# Tuning a minibinder against a Flectobacillus transglutaminase-like protein

The target, a transglutaminase-like domain-containing protein from Flectobacillus: MRTFPNLTEPKKTDFIELINYSGDDTFNLITQNLIPKSIEQTTALSNQFKLYSGVVLCQKIYEFCRAYINYRFDKEGTEQIRLPRRTWSDRQKGVDCEDFTIFISSILHNLKVNHTIKMVDFGQGWQHIYVVVSDIVLDPVQDKFNYEDTYEIAREYDYKFSQLGSLGRSLSITSSEKQFVQQVQLELERNEKHNKRSIENLLVNLESRTKRISKNSQN

The starting binder, 66 residues in three helices: MTEREAERLRGLLVEAREALRQAAAAGSARSRQQAREVKEALQEIMQVPDVPQDVRITMFELVYGM

Co-folded model of the target and the binder:
Amino acid sequence: MRTFPNLTEPKKTDFIELINYSGDDTFNLITQNLIPKSIEQTTALSNQFKLYSGVVLCQKIYEFCRAYINYRFDKEGTEQIRLPRRTWSDRQKGVDCEDFTIFISSILHNLKVNHTIKMVDFGQGWQHIYVVVSDIVLDPVQDKFNYEDTYEIAREYDYKFSQLGSLGRSLSITSSEKQFVQQVQLELERNEKHNKRSIENLLVNLESRTKRISKNSQN
Amino acid sequence: MTEREAERLRGLLVEAREALRQAAAAGSARSRQQAREVKEALQEIMQVPDVPQDVRITMFELVYGM
């Protein structure tokens, strides 16, 4: 079992339950208060990533989150927010998108990596939050690295580190790296479009998979 | 997507929401895999052009909010 000294024994204050908070209030709390408080919790973990840079750094963090931390939706009407100690403790039960965002941002703070917290509205209110590093989407809720869905509106908060941080660790993804990542993403999107089923087949597939869960629960 | 297809999809999303809640409550490895398969099916539908906005939002909520 992997252990990290700062991620053991979560405190009561590492779990926050909000009732009737707006998405904007939650975003402000996360970006202005909770992420700063989380940095000390991932100092040891962040050392696992300190030799990576650019796209590879983002990919390694994505893979780590996907391998060790399960996803679970918060219960209706209550927003549950975890600092990294609690996220690590709850990793098998699962955590929500804001918990992943805090976890990843805390690592990037320790590495002094410029990044953006992005919250998106798909037309019915603020629904999803994730990290972006120089146009690379870093969202472990997604099954694909560097993927974001189309959204109506986004709200962003930038973390920029001092000149010393910038001098000590360049996180500019070069134009060549950016073009390569975009080219790979476009090829994946073309392959998905080529393999698209008719709408009827898509609906039948959804129905079939949904019914498997209901059948399984009877057992 | 036709209006009839969208209405059928709305009905399937009600069923998918309940199924995903049941899978989360069960918590087993099998239930988690089945939930992932439902979410994969939803993500394929999200690639269809002209999905109504209310339907697209619901699908996103189920994939990323549940």

Binder helices 1 and 2 lie along a helix near the end of the target chain. They cover its hydrophobic Ile199, Leu202, Leu203, Leu206 and Ile213, and form salt bridges with its Glu200, Glu207, Arg209 and Arg212. On binder helix 3, Phe60 rests against target Phe122 and His128.

All structures and outcomes here are computed predictions, not laboratory measurements. Each mutant is made from and compared with the incumbent, the best design so far.

## Helix 1 and the binder's tail

What happens with Arg8Tyr and Val63Ala?

Result: The mutant is predicted to bind worse and is dropped. Binder Arg8 pairs with target Glu200 and Glu207 and lies against Leu203, while Val63, on helix 3, only grazes target Tyr71. The mutant cannot be placed reliably, so its contacts offer no explanation.

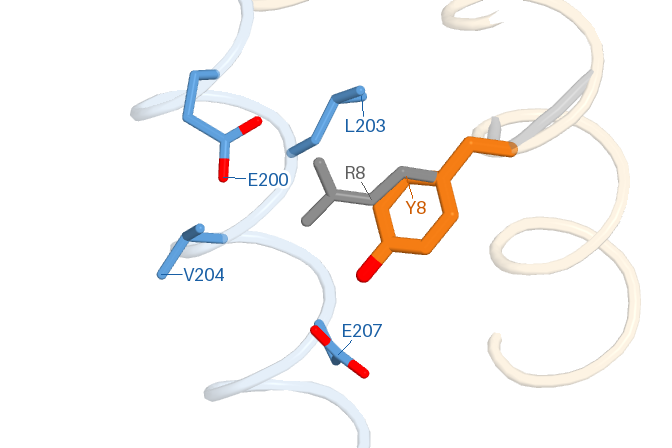
Arg8Tyr, with the old side chain gray, the new one orange, and target Glu200, Leu203, Val204 and Glu207 blue. Only one of the repeated predictions is pictured each time, with dashes for its possible hydrogen bonds; only those that persist from model to model count as bonds in the text.

How do Glu5Asn and Gly65Asn fare?

Result: Predicted binding is essentially unchanged, and neither is kept. Asn5 retains the glutamate's contact with target Ile199 and adds Leu203, while tail position 65 stays free. The binder shifts, and its Arg8 loses the salt bridge to target Glu200.

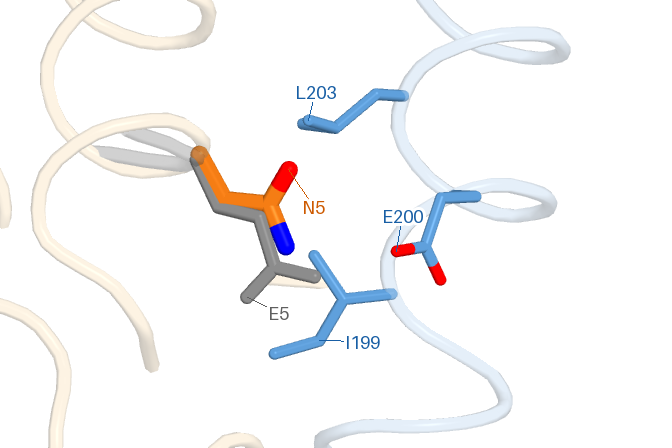
Glu5Asn beside target Ile199, Glu200 and Leu203.

## Charged flanks and hydrophobic contacts

What does Glu37Ala do on helix 2?

Result: It is predicted to be harmless, but is not adopted. In a shifted pose, alanine gives up the salt bridge to target Arg212 yet preserves the packing and backbone hydrogen bond with Arg209. That charge pair appears dispensable.

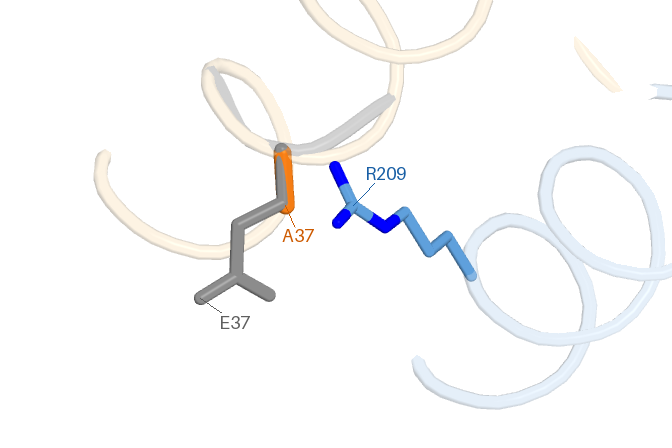
Glu37Ala beside target Arg209.

What about Phe60Trp on helix 3?

Result: Predicted affinity is about the same, so the incumbent stays. The binder moves, and tryptophan finds no lasting partner in place of target Phe122 and His128, suggesting that this patch contributes little.

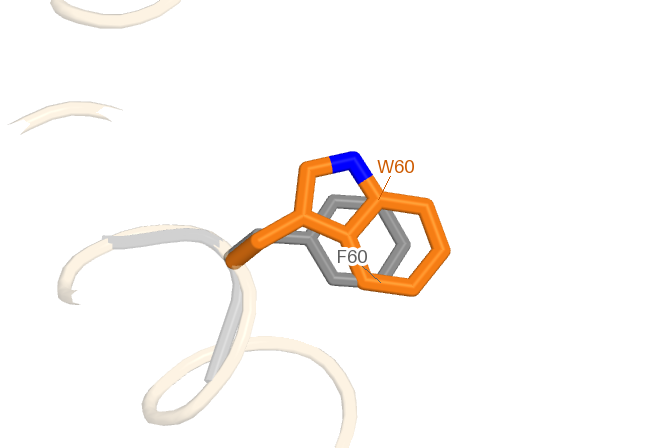
Phe60Trp, with no target residue near enough to draw.

What follows from Leu12Glu with Phe60Ile?

Result: This is a poorer predicted binder, and it is discarded. Leu12, on helix 1, nestles against target Leu203, Leu206 and Glu207. A glutamate there would put charge beside hydrophobic groups and another acid. That is a plausible cause, but the mutant has no dependable pose and Phe60Ile may contribute.

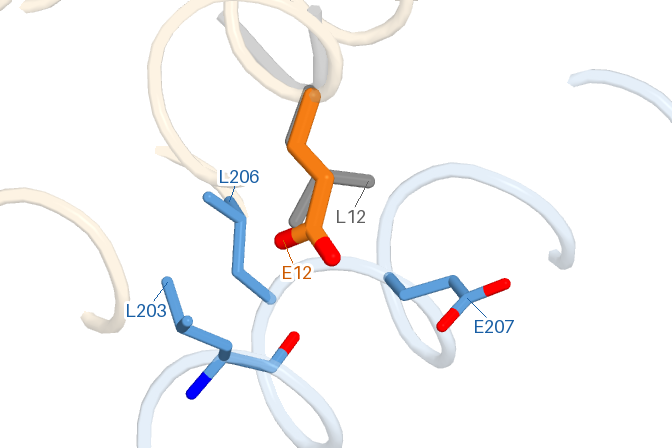
Leu12Glu among target Leu203, Leu206 and Glu207.

How does Phe60Met with Gly65Ala compare?

Result: The pair is predicted to be harmless and is left behind. As the pose shifts, Met60 lacks the phenylalanine's contacts with target Phe122 and His128, just as tryptophan does. Position 65 remains unengaged.

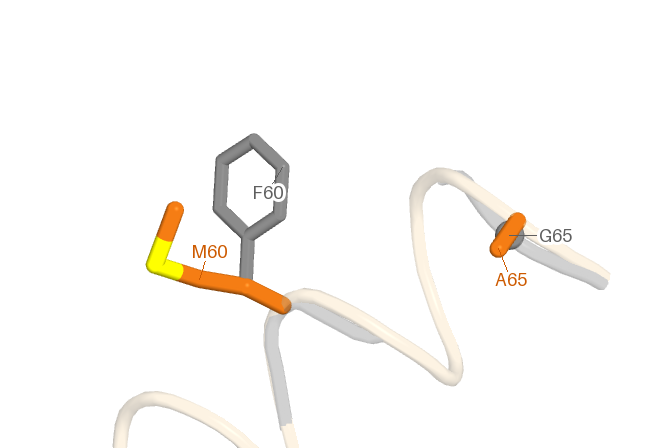
Phe60Met and Gly65Ala, with no target residue in drawing range.

## Around target Ile213

What is the effect of Gln34Phe and Ile57Gln?

Result: Predicted binding holds level, and the incumbent stands. Gln34, on helix 2, touches target Ile213 and hydrogen-bonds to Asn216; phenylalanine instead packs against both and Arg212. Position 57, on helix 3, has no steady partner before or after. The altered pose also brings binder Glu15 near the like charge of target Glu207.

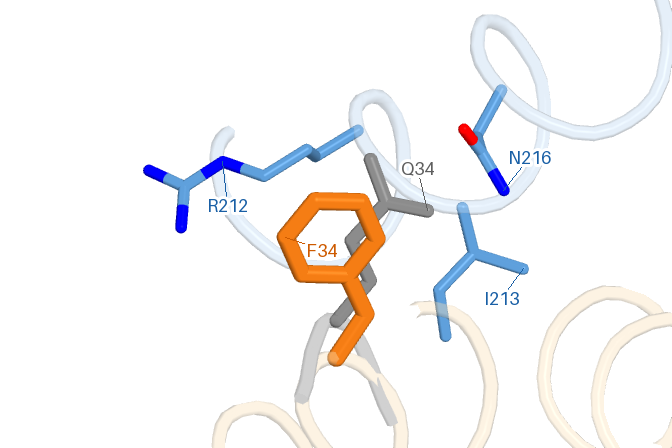
Gln34Phe beside target Arg212, Ile213 and Asn216.

And Gln34Asp with Gly65Ala?

Result: The mutant is predicted to bind about equally well and is not retained. The binder shifts, with Asp34 keeping the glutamine's contacts and adding a salt bridge to target Arg212. Ala65 stays free. Salt bridges near solvent often yield little, which may apply here.

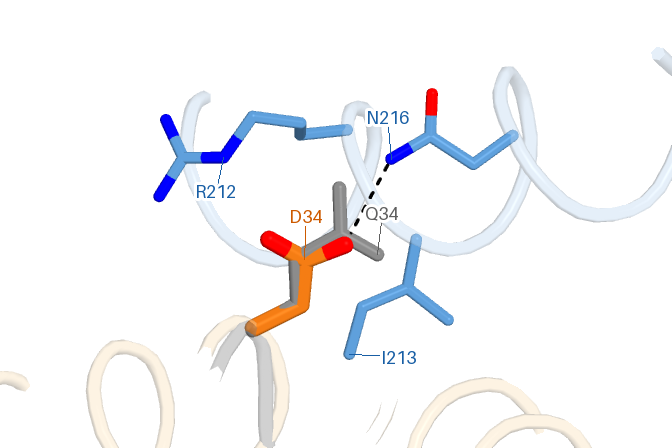
Gln34Asp beside target Arg212, Ile213 and Asn216.

What does Gln22Tyr do on helix 1?

Result: Predicted affinity is much the same, so glutamine stays. Gln22 only brushes target Ile213, Ser214 and Ser217. Tyrosine settles against Ser217 in a shifted pose, but a small polar residue probably offers a ring little useful surface.

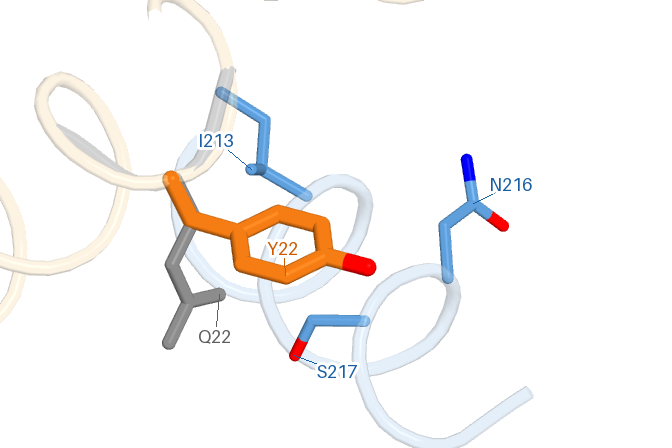
Gln22Tyr near target Ile213, Asn216 and Ser217.

## Opposite target Thr210

How do Ala16Val and Gln53Asn perform?

Result: Predicted binding is about unchanged, and neither carries forward. Ala16, on helix 1, scarcely reaches target Thr210, whereas valine packs against it and Leu206 as the binder moves. Position 53, on helix 3, has no persistent contact in either form.

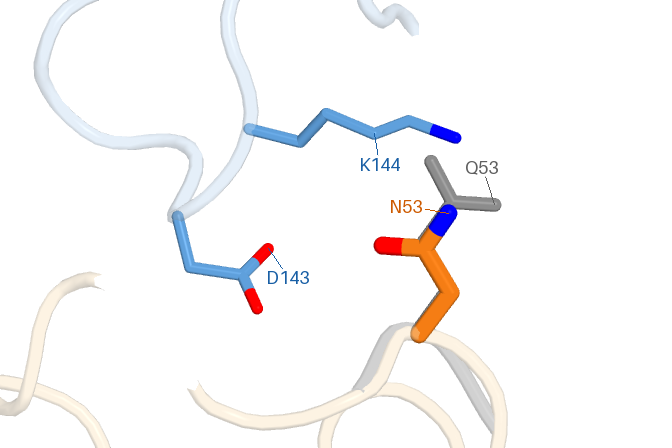
Gln53Asn with target Asp143 and Lys144.

How does Ala16Ser perform?

Result: The mutant is predicted to bind far better and becomes the incumbent. The serine hydroxyl hydrogen-bonds to target Thr210, which neither an alanine nor a valine side chain can do.

The pose also shifts to engage another target surface. Binder Gln43 hydrogen-bonds to target Glu63, binder Met46 packs against that glutamate, and binder Gln53 bonds to the backbone of target Tyr68. The gain probably reflects both the local polar match and this broader interface.

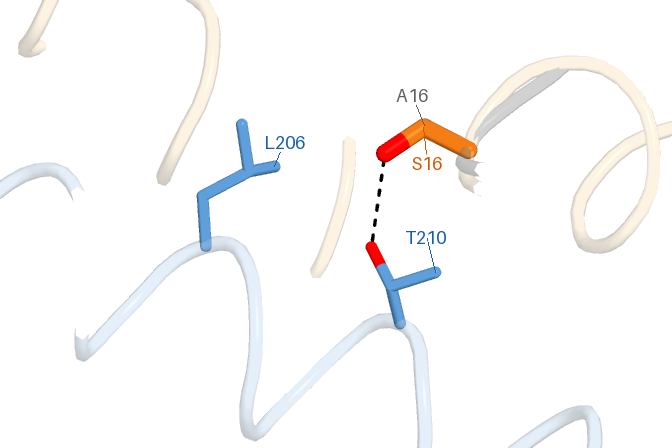
Ala16Ser beside target Leu206 and Thr210.

## The edges of helices 1 and 2

What comes of Val14Pro with Glu44Gln?

Result: Predicted binding is improved, and both join the incumbent. Position 14 has no steady target contact, and Gln44, like the glutamate, only skims target Leu202 and Asn205. Elsewhere, binder Glu61 gains a salt bridge to target Arg2, and binder Leu12 loses contact with target Leu203. These contacts do not clearly explain the gain, especially as proline usually strains a helix.

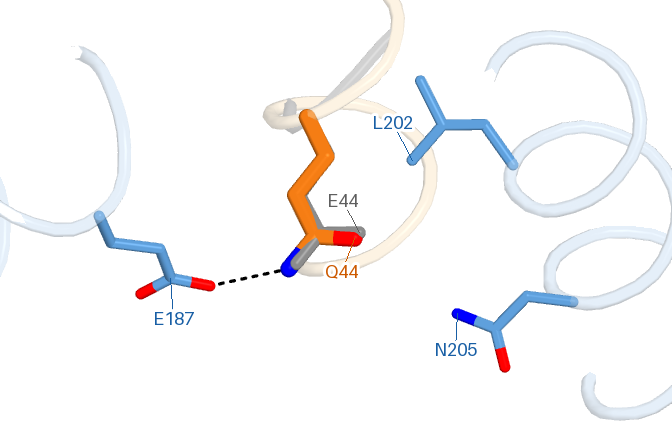
Glu44Gln near target Glu187, Leu202 and Asn205.

What do Arg8Met and Gln34Met do together?

Result: Predicted affinity is higher, and both are kept. Met8 stays against target Leu203 while giving up the salt bridges to Glu200 and Glu207. Met34 loses the hydrogen bond to target Asn216 but lies along Arg212, Ile213 and Asn216. Flexible nonpolar chains may suit these edges, although neither substitution can be credited alone.

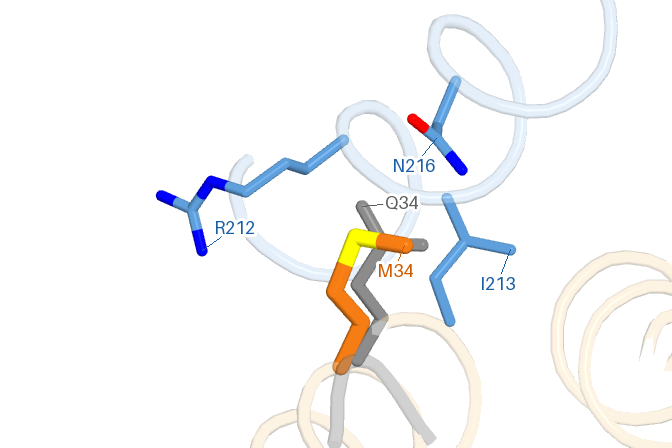
Gln34Met beside target Arg212, Ile213 and Asn216.

## Helix 3 and target residues 66 to 70

What does Ile57Gln do by itself?

Result: It is predicted to be harmful, so isoleucine stays. Ile57 now rests on target Tyr68. Glutamine touches Tyr68 and Ala67 and bonds to the Ala67 backbone, but its neighbours rearrange. Binder Gln53 moves from target Tyr68 to Ala67 and Asn70, and binder Arg56 loses its hydrogen bonds to target Arg66 and Asn70.

This disruption may outweigh the new bonds. The same substitution seems neutral alongside Gln34Phe, probably because position 57 is outside the interface in that earlier pose.

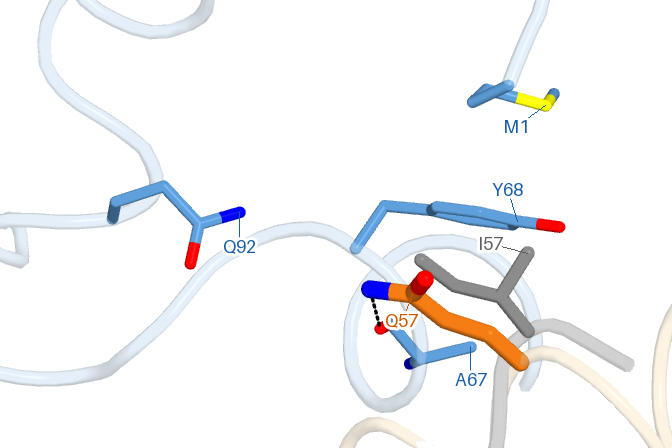
Ile57Gln with target Ala67, Tyr68 and Gln92.

What happens with Met34Tyr and Arg56Val?

Result: Predicted binding is sharply reduced, and the pair is rejected. No trustworthy pose emerges. Valine cannot reproduce the hydrogen bonds from Arg56 to target Asn70 and the Arg66 backbone, and may not reach Ala67. Since binder position 34 tolerates phenylalanine earlier, Arg56Val is the likelier cause, though it is not tested alone.

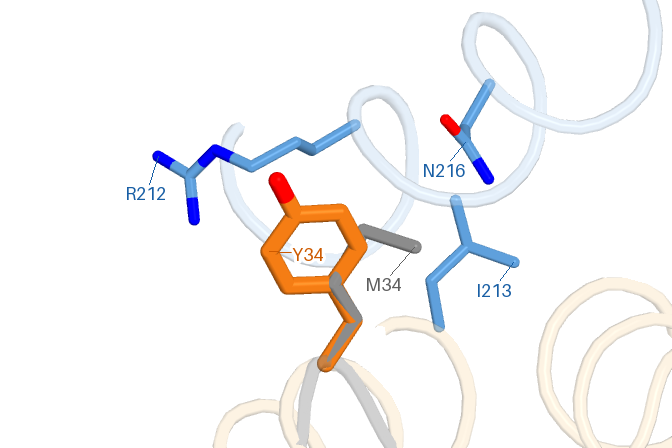
Met34Tyr beside target Arg212, Ile213 and Asn216.

## Facing target Leu206 and Ser217

How do Gln22Glu and Ala41Tyr fare?

Result: The mutant is a far poorer predicted binder and is set aside. Glu22 preserves the hydrogen bond that Gln22 now makes to target Ser217. On helix 2, Ala41 sits against target Leu206, while tyrosine also spreads over Leu202, Asn205 and Arg209.

Binder Met1 leaves target Ile199, and binder Glu37 trades its packing and backbone bond with target Arg209 for a salt bridge. Binder Gln44 and Met66 gain contacts with target Leu202 and Phe64, respectively. Despite the added contacts, the large ring probably disturbs a close fit between helices.

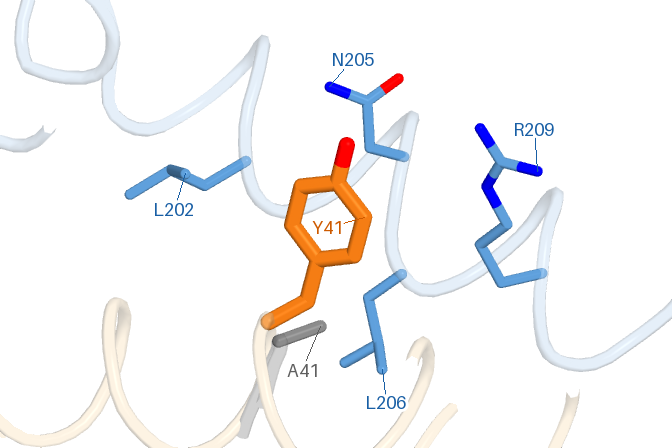
Ala41Tyr among target Leu202, Asn205, Leu206 and Arg209.

## The whole interface

The best design carries Arg8Met, Val14Pro, Ala16Ser, Gln34Met and Glu44Gln, and is predicted to bind far better than the start.

Its sequence: MTEREAEMLRGLLPESREALRQAAAAGSARSRQMAREVKEALQQIMQVPDVPQDVRITMFELVYGM

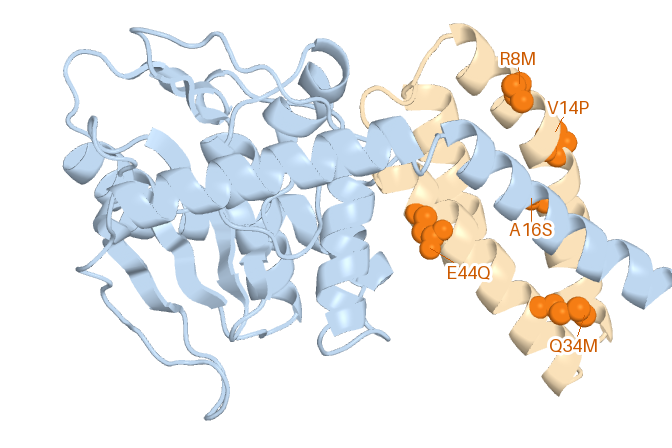
The final complex, with the target pale blue, the binder pale orange and the substituted side chains as orange spheres.

Along the target helix from Ile199 to Ile213, the predictions favor a nonpolar binder face built from Leu9, Leu12, Ala19, Ala23, Ala41, Leu42 and Ile45. Within it, they favor a small hydroxyl at binder position 16 to meet target Thr210. At its edges, methionines at 8 and 34 are favored as a pair.

On the second surface, the favored design sets binder Gln43, Met46 and Tyr64 against target Glu63, and binder Phe60 against target Phe64, Ala67 and Tyr68. It has hydrophobic Ile57 beside the long hydrogen-bond donor Arg56. The early tolerance at binder position 60 belongs to a different pose and may not carry over.

The predictions argue against glutamine at binder position 57 and, less certainly because the substitutions come in pairs, against an acid at 12, tyrosine at 8 or 41, and a short nonpolar residue at 56. They favor side chains that fit while keeping both target surfaces engaged.